Biochemist: The target is late endosomal/lysosomal adaptor and MAPK and MTOR activator 5 from Pezizales, possibly just one domain of it.

Its sequence is: MDPSAITRFLDGVMASPSVSGAILINAQDGLCLGATGKAREDDAPQLLVASRKACDQDGVGCVQIRGGKVSLQLGEKVLVGVFKDV

The starting binder is a nanobody: QVQLVESGGGLVQAGGSLRLSCAASGYTFIILTAGWFRQAPGKEREGVAAMLVEYDFKLYADSVKGRFTISRDKGKNTVYLQMDSLKPEDTATYYCAADVRDPGGREQQHWGQGTQVTVSS

Predicted complex (target, then binder):
């Protein structure tokens, strides 16, 4: 995956109201593919583990980390976390 | 040179539907990401929907989730936004943006000129 395309995808996610951070994670190995805003690269392991319990059969879930709410969408190959302000 | 051209905008009554198209034309290229953005007068541009093509992964703004669907035609360089259950609040200029890779391996972001969507009560 090209870093420039990942960065631009995450910047697009950040353009949505109330979004304070975004992270893209390889769902197969847990590698952080990119993080922006309040998201950090080292959030990736915790978010991947949490997604296996918090996400429903459609891959949608929500967790709290570092006192913040993170909306999760787990696909076959990637996990996206969206950090939101309340 | 790659060009993105939006079409399918127009005037529609609340509760109605529109399908926006974003046709990518020009030099041979591969679409890596695609997104739809909108901007109403006096407001900041906001993201509506985004797609990672390699992963077939789609993401939506909360305000449109369940009503809008991003898609693309496999084998064509066209990205769509199906907009259902439209509300007056969806009134805006809609822009398509994409990251593409050309045959030389260069990646560039492109934006369309925009198409107007007006939803009347």
């Amino acid at each position: 995956m090209d870093p420039s395309a990942i960065t631009r995808f995450l910047d697009g996610v950040m353009a949505s109201p109330s979004v304070s951070g975004a992270i893209l994670i390889n769902a197969q190995d847990g590698l952080c593919l990119g993080a922006t805003g309040k998201a950090r690269e080292d959030d990736a392991p915790q978010l991947l583990v949490a997604s296996r319990k918090a996400c429903d059969q459609d891959g949608v879930g929500c967790v709290q980390i570092r006192g913040g709410k993170v909306s999760l969408q787990l696909g076959e190959k990637v996990l996206v976390g969206v950090f939101k302000d309340v | 040179q790659v060009q993105l051209v939006e079409s399918g905008g127009g005037l529609v009554q609340a509760g109605g539907s529109l399908r926006l198209s974003c046709a990518a034309s020009g030099y041979t290229f591969i679409i890596l990401t695609a997104g739809w953005f909108r901007q109403a007068p006096g407001k900041e541009r906001e993201g509506v929907a985004a797609m990672l093509v390699e992963y077939d992964f789609k993401l939506y703004a909360d305000s449109v989730k369940g009503r809008f669907t991003i898609s693309r035609d496999k084998g064509k360089n066209t990205v769509y936004l199906q907009m259902d259950s439209l509300k007056p609040e969806d009134t805006a200029t809609y822009y398509c943006a994409a990251d593409v890779r050309d045959p030389g391996g260069r990646e560039q972001q492109h934006w369309g000129q925009g198409t107007q969507v007006t939803v009347s009560s």

Where is the site?

Structural biologist: It spans the target's N-terminal helix, including A5, R8, F9 and V13, neighbouring loops, and strands carrying L24, V78, V80 and V82. Numbering is sequential along each chain, with no antibody scheme. Every structure here, and every gain, loss or lack of effect, is computed rather than measured.

Biochemist: How does Y55W, in the binder's CDR2, affect affinity?

Structural biologist: It has no discernible effect on predicted affinity. Tyrosine lies against target M1, K77 and V78. The larger tryptophan keeps these and reaches target L33, while binder T33 meets target M1, but the extra contact brings no clear benefit. The starting design stays.

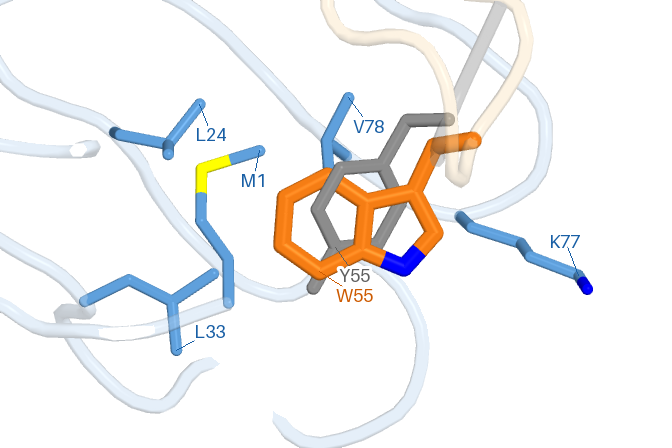
Y55W beside target M1, L33, K77 and V78, with the old side chain gray, the new one orange and target residues blue. These views use one predicted model apiece and draw its polar contacts as dashes; some don't hold up in repeat predictions, and the text doesn't count them.

Biochemist: What's the verdict on L52M, also in CDR2?

Structural biologist: Unfavourable, with weaker predicted binding. Leucine nestles against the hydrophobic target residues F9 and L24, whereas the mutant cannot be placed reliably. A longer, more flexible side chain may fit that patch less well.

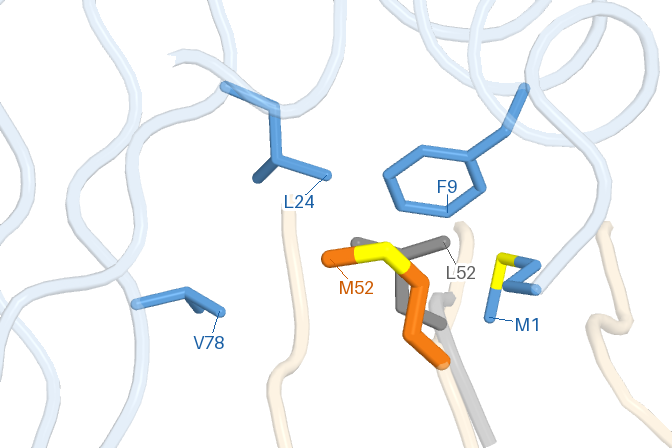
L52M near target M1, F9, L24 and V78.

Biochemist: Would you keep the Y55D mutant or drop it?

Structural biologist: Drop it; binding is expected to suffer. No dependable binding arrangement emerges. Presumably a short, charged aspartate cannot replace a ring covering target M1 and V78, even with the target's positive K77 nearby.

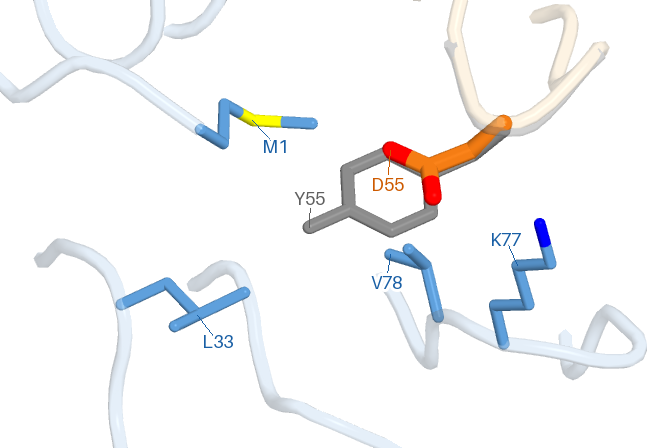
Y55D with target M1, L33, K77 and V78.

Biochemist: Does F57W, in CDR2, make a better or a worse binder?

Structural biologist: A worse binder, by prediction. Phenylalanine rests on target Q73, G75, V78 and V80. Tryptophan may be too bulky there, though the mutant's placement is too uncertain to tell.

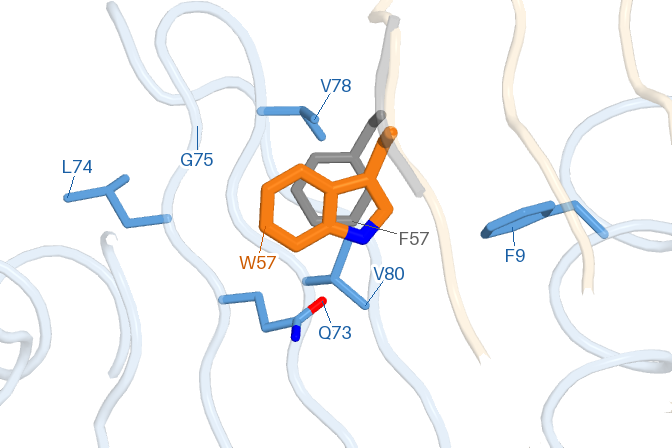
F57W among target F9, Q73, G75, V78 and V80.

Biochemist: Would Q109Y, in CDR3, make the binder better?

Structural biologist: Probably, yes; modelled binding improves, making this the best design so far. Both glutamine and tyrosine lie against target R8. The partner is unchanged, but an aromatic ring may offer arginine's flat, charged end a better surface.

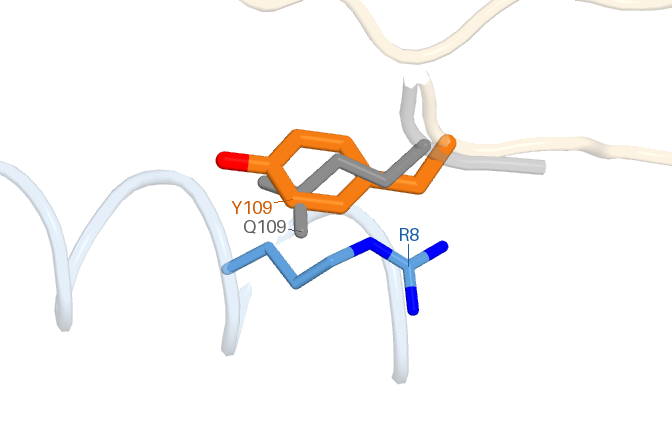
Q109Y beside target R8.

Biochemist: With Y109 in place, evaluate the effect of L52K on affinity.

Structural biologist: Predicted affinity decreases sharply, so leucine stays. It touches target M1, F9 and L24 in this design, and the lysine mutant finds no convincing position. Burying a charge among those nonpolar side chains is probably costly.

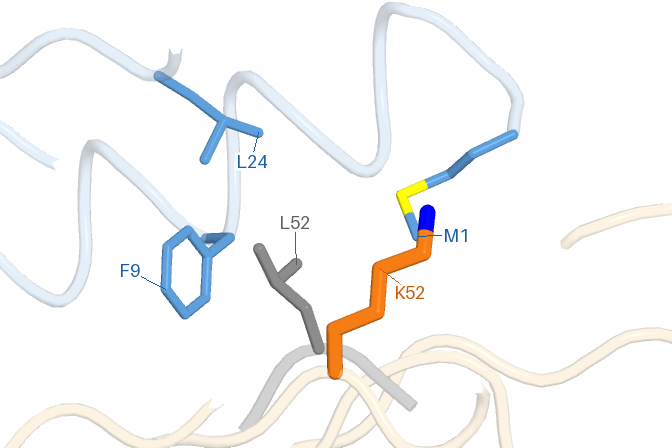
L52K, laid onto the earlier design's pose, near target M1, F9 and L24.

Biochemist: What's the verdict on F57V together with Y109T?

Structural biologist: Unfavourable, with weaker computed binding, and the nanobody docks differently. Of phenylalanine's target partners, valine retains only V78, while residue 109 leaves target R8 for S4 and A5. Both swaps remove a ring, and neither can be blamed alone.

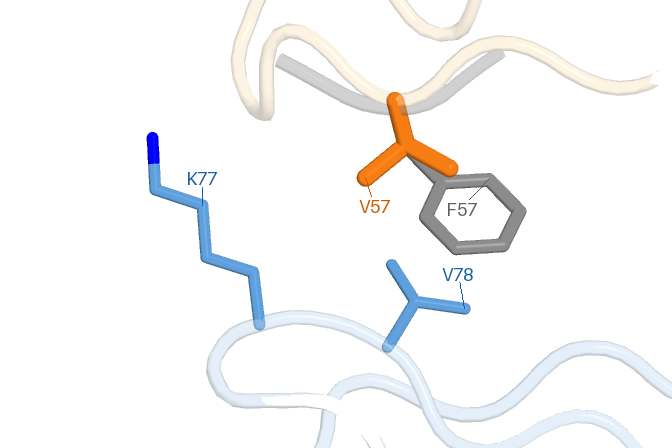
F57V near target K77 and V78, with the old binder laid onto the new pose.

Biochemist: Would you keep F57Q or drop it?

Structural biologist: Drop it from this design; predicted binding suffers. Glutamine still reaches target V78 and V80 but gives up Q73 and G75. Binder L59 picks up target V80, apparently without making up for the missing ring.

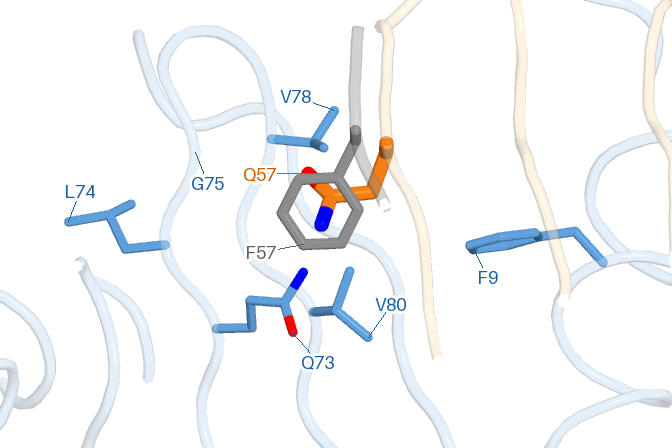
F57Q among target F9, Q73, G75, V78 and V80.

Biochemist: Does Y109F give a better or a worse binder?

Structural biologist: A worse one in the predictions. Phenylalanine leans on target R8 just as tyrosine does, so the contacts don't explain the loss. The hydroxyl seems to matter, although no hydrogen bond to the target is evident for it.

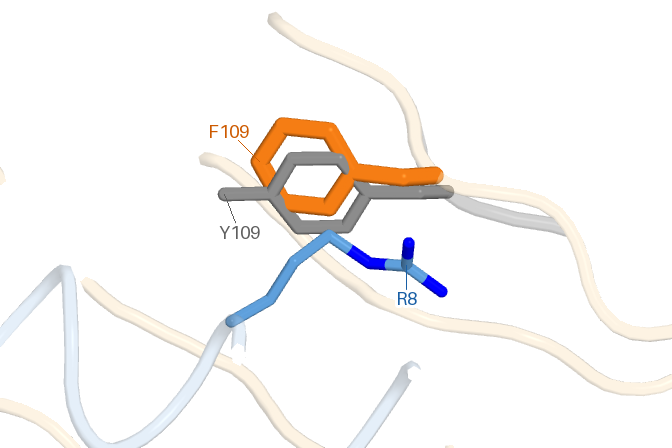
Y109F beside target R8.

Biochemist: Would Y55W and L59F together, both in CDR2, make the binder better?

Structural biologist: Probably, yes; predicted binding improves, and both join the best design so far. Tryptophan adds target M1 to the L33, K77 and V78 that tyrosine touches here. At binder position 59, leucine meets target V13 and Q73, whereas phenylalanine spans F9, V13, S16 and V82.

Elsewhere, binder F37 gains target A15, binder D99 loses its salt bridge to target R8, and binder K65 approaches the like-charged target K84. The earlier neutral Y55W hints that F59 helps by filling a hydrophobic patch, but the swaps may cooperate.

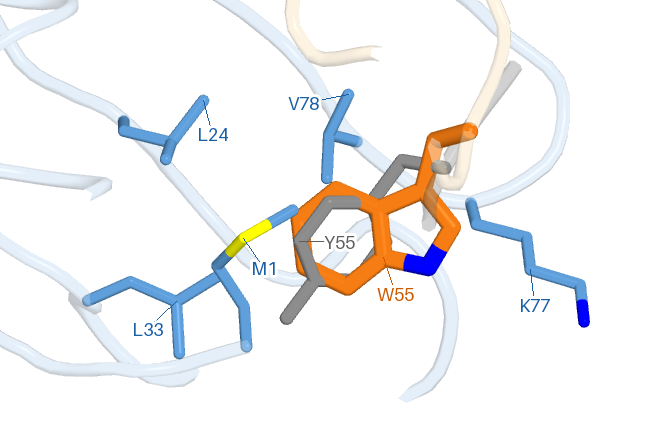
Y55W with target M1, L24, L33, K77 and V78.

Biochemist: What does Y109I do to that design's affinity?

Structural biologist: Computed affinity falls steeply. Isoleucine only grazes target R8, where tyrosine sits against it. Binder D99 regains its salt bridge with that arginine and binder K65 parts from target K84, yet neither seems to compensate for losing the ring.

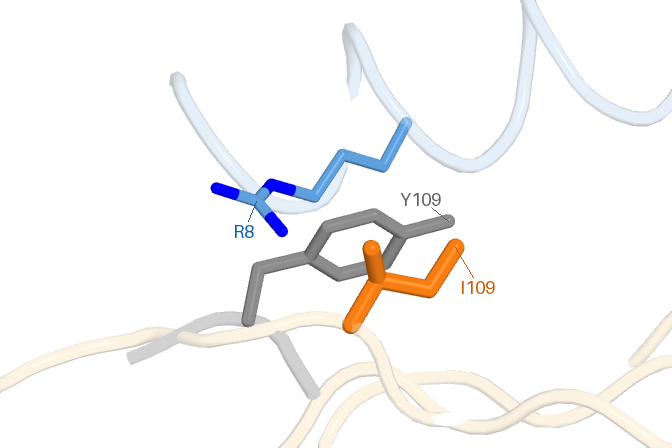
Y109I beside target R8.

Biochemist: What's the verdict on F57Q, now alongside W55 and F59?

Structural biologist: Favourable: predicted binding improves, and this becomes the best design so far. Glutamine keeps target V78 and V80 while releasing F9, Q73 and G75, and binder K58 loses its backbone hydrogen bond to target Q73. Meanwhile binder T33 gains target R8, binder L52 gains target A5, and binder K65 is no longer close to target K84.

The same swap looks harmful in the earlier design, so its neighbours matter. Perhaps, with binder F59 covering target F9, the ring at 57 is dispensable and the binder can settle against the helix.

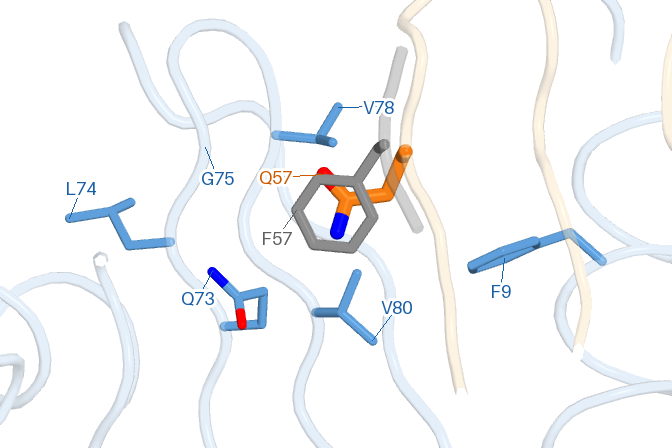
F57Q near target F9, Q73, G75, V78 and V80.

Biochemist: Would you keep or drop a CDR3 mutant with D99G and Q108S?

Structural biologist: Drop it; modelled binding suffers badly. Aspartate hydrogen-bonds to target S4 and touches R8, while glycine holds no lasting contact. Binder T33 also loses its hydrogen bond to target A5 and its contact with F9. Residue 108 has no stable target partner either way. That makes D99G the likelier cause, but the swaps aren't separated.

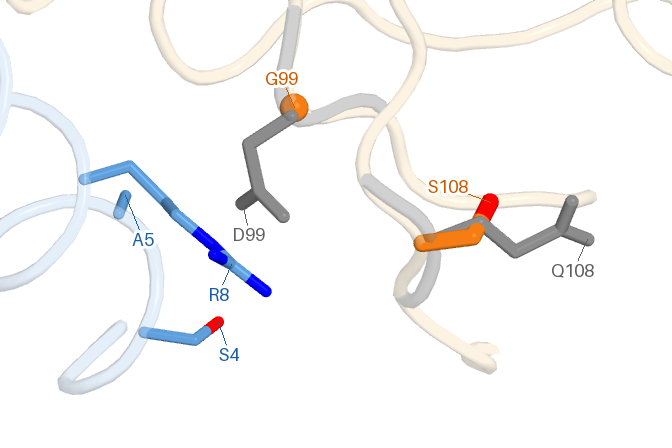
D99G and Q108S with target S4, A5 and R8.

Biochemist: Is the binder better or worse with T28D, in CDR1?

Structural biologist: Neither; predicted binding stays comparable, and T28 remains. Neither side chain engages the target consistently, which may explain the indifference. Binder K65 comes near target K84 again, without evident cost.

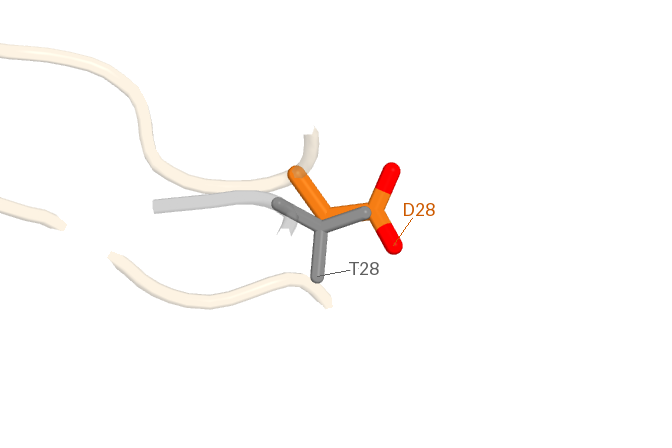
T28D, with no target residue close enough to be drawn.

Biochemist: Would T33A in CDR1, combined with F59L, make the binder better?

Structural biologist: Probably not; it looks far worse in the prediction. Threonine hydrogen-bonds to the backbone of target A5 and touches A5, R8 and F9; alanine keeps only F9. Leucine at 59 trades target F9, V13, S16 and V82 for Q73 and V80.

The binder shifts, and its framework loses contact with target A15 and P17, including binder G47's backbone hydrogen bond. New contacts with target D2, V13 and L24 don't rescue it. Either swap, or both, could be responsible.

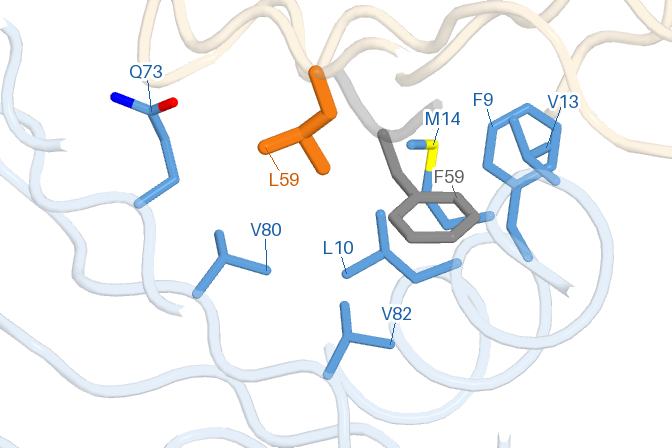
F59L among target F9, V13, Q73, V80 and V82.

Biochemist: Evaluate the effect of T33L alone on affinity.

Structural biologist: Expected affinity decreases. Leucine still touches target R8 and F9 but loses A5, having no hydroxyl to bond to its backbone. Binder D99 regains the salt bridge to target R8, yet small, polar threonine seems better suited to the helix.

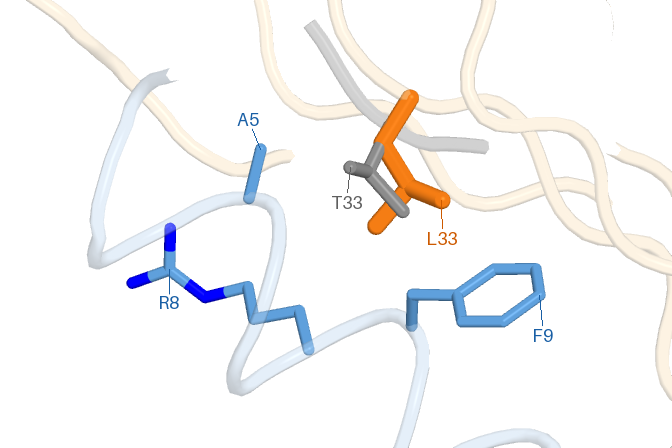
T33L against target A5, R8 and F9.

Biochemist: What's the verdict on Y109T by itself?

Structural biologist: Very unfavourable, with much weaker predicted binding. Threonine keeps contact with target R8 and even hydrogen-bonds to it, while binder L52 loses target A5. A hydroxyl without the ring appears insufficient.

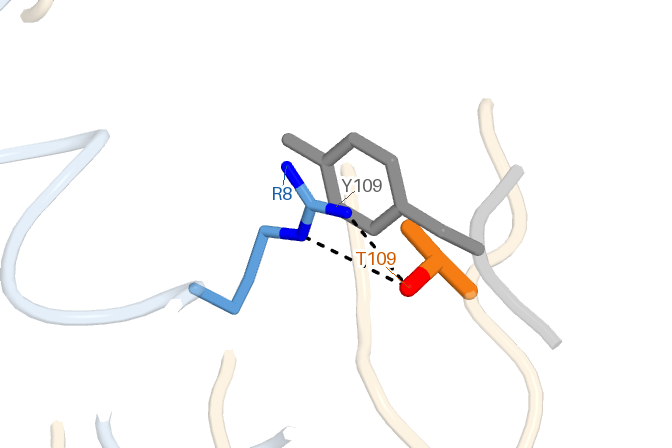
Y109T beside target R8.

Biochemist: Would you keep Y109M or drop it?

Structural biologist: Drop it; computed binding suffers greatly. Methionine still lies against target R8, so the contacts alone don't account for this. A flexible, nonpolar chain may be a poor substitute for an aromatic face beside arginine.

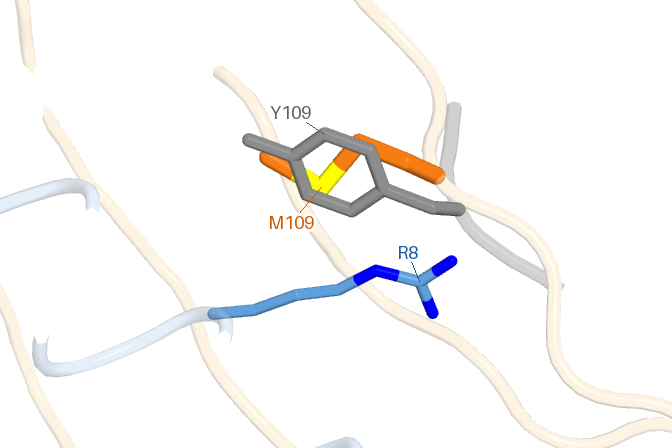
Y109M beside target R8.

Biochemist: Does F59K turn this into a better or a worse binder?

Structural biologist: A far worse one, by prediction, with no trustworthy docking arrangement. Phenylalanine covers target F9, V13, S16 and V82. Lysine would bring a charge into that largely nonpolar patch, which probably explains the loss.

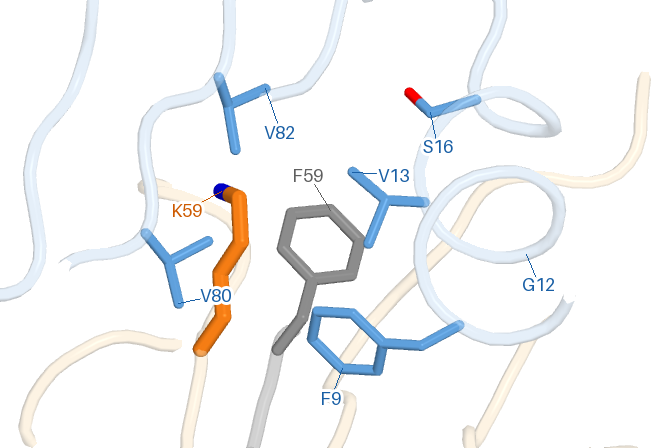
F59K among target F9, V13, S16 and V82.

Biochemist: Which design comes out best overall?

Structural biologist: The one carrying Y55W, F57Q, L59F and Q109Y. It is predicted to bind far better than the starting nanobody, with moderate confidence in its modelled interface.

Its sequence is: QVQLVESGGGLVQAGGSLRLSCAASGYTFIILTAGWFRQAPGKEREGVAAMLVEWDQKFYADSVKGRFTISRDKGKNTVYLQMDSLKPEDTATYYCAADVRDPGGREQYHWGQGTQVTVSS

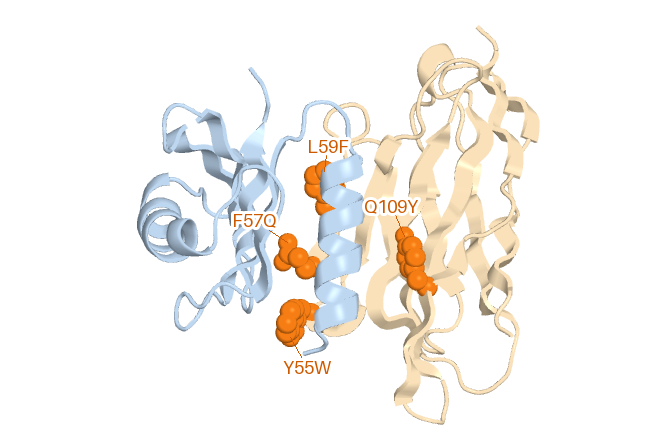
The whole final complex, with the target pale blue, the binder pale orange and the side chains changed by Y55W, F57Q, L59F and Q109Y as orange spheres.

Biochemist: So what does this target want from a binder?

Structural biologist: The predictions favour hydrophobic cover around target F9, with binder L52 reaching target L24 and binder F59 reaching target V13 and V82. They favour an aromatic residue at binder position 55, over target M1, L33 and V78. Position 57 depends on context: phenylalanine does better alongside binder Y55 and L59, glutamine alongside W55 and F59.

Along the helix, they favour tyrosine at binder position 109 against target R8, where even phenylalanine falls short, and threonine at 33, bonded to the backbone of target A5. Binder D99 and the framework contacts with target A15 and P17 look worth preserving, though that evidence comes from combined swaps.

They disfavour lysine at binder positions 52 and 59, aspartate at 55, methionine at 52, leucine at 33 and, in the starting design, tryptophan at 57. They also weigh heavily against losing the ring at 109, even for a side chain that gains a hydrogen bond.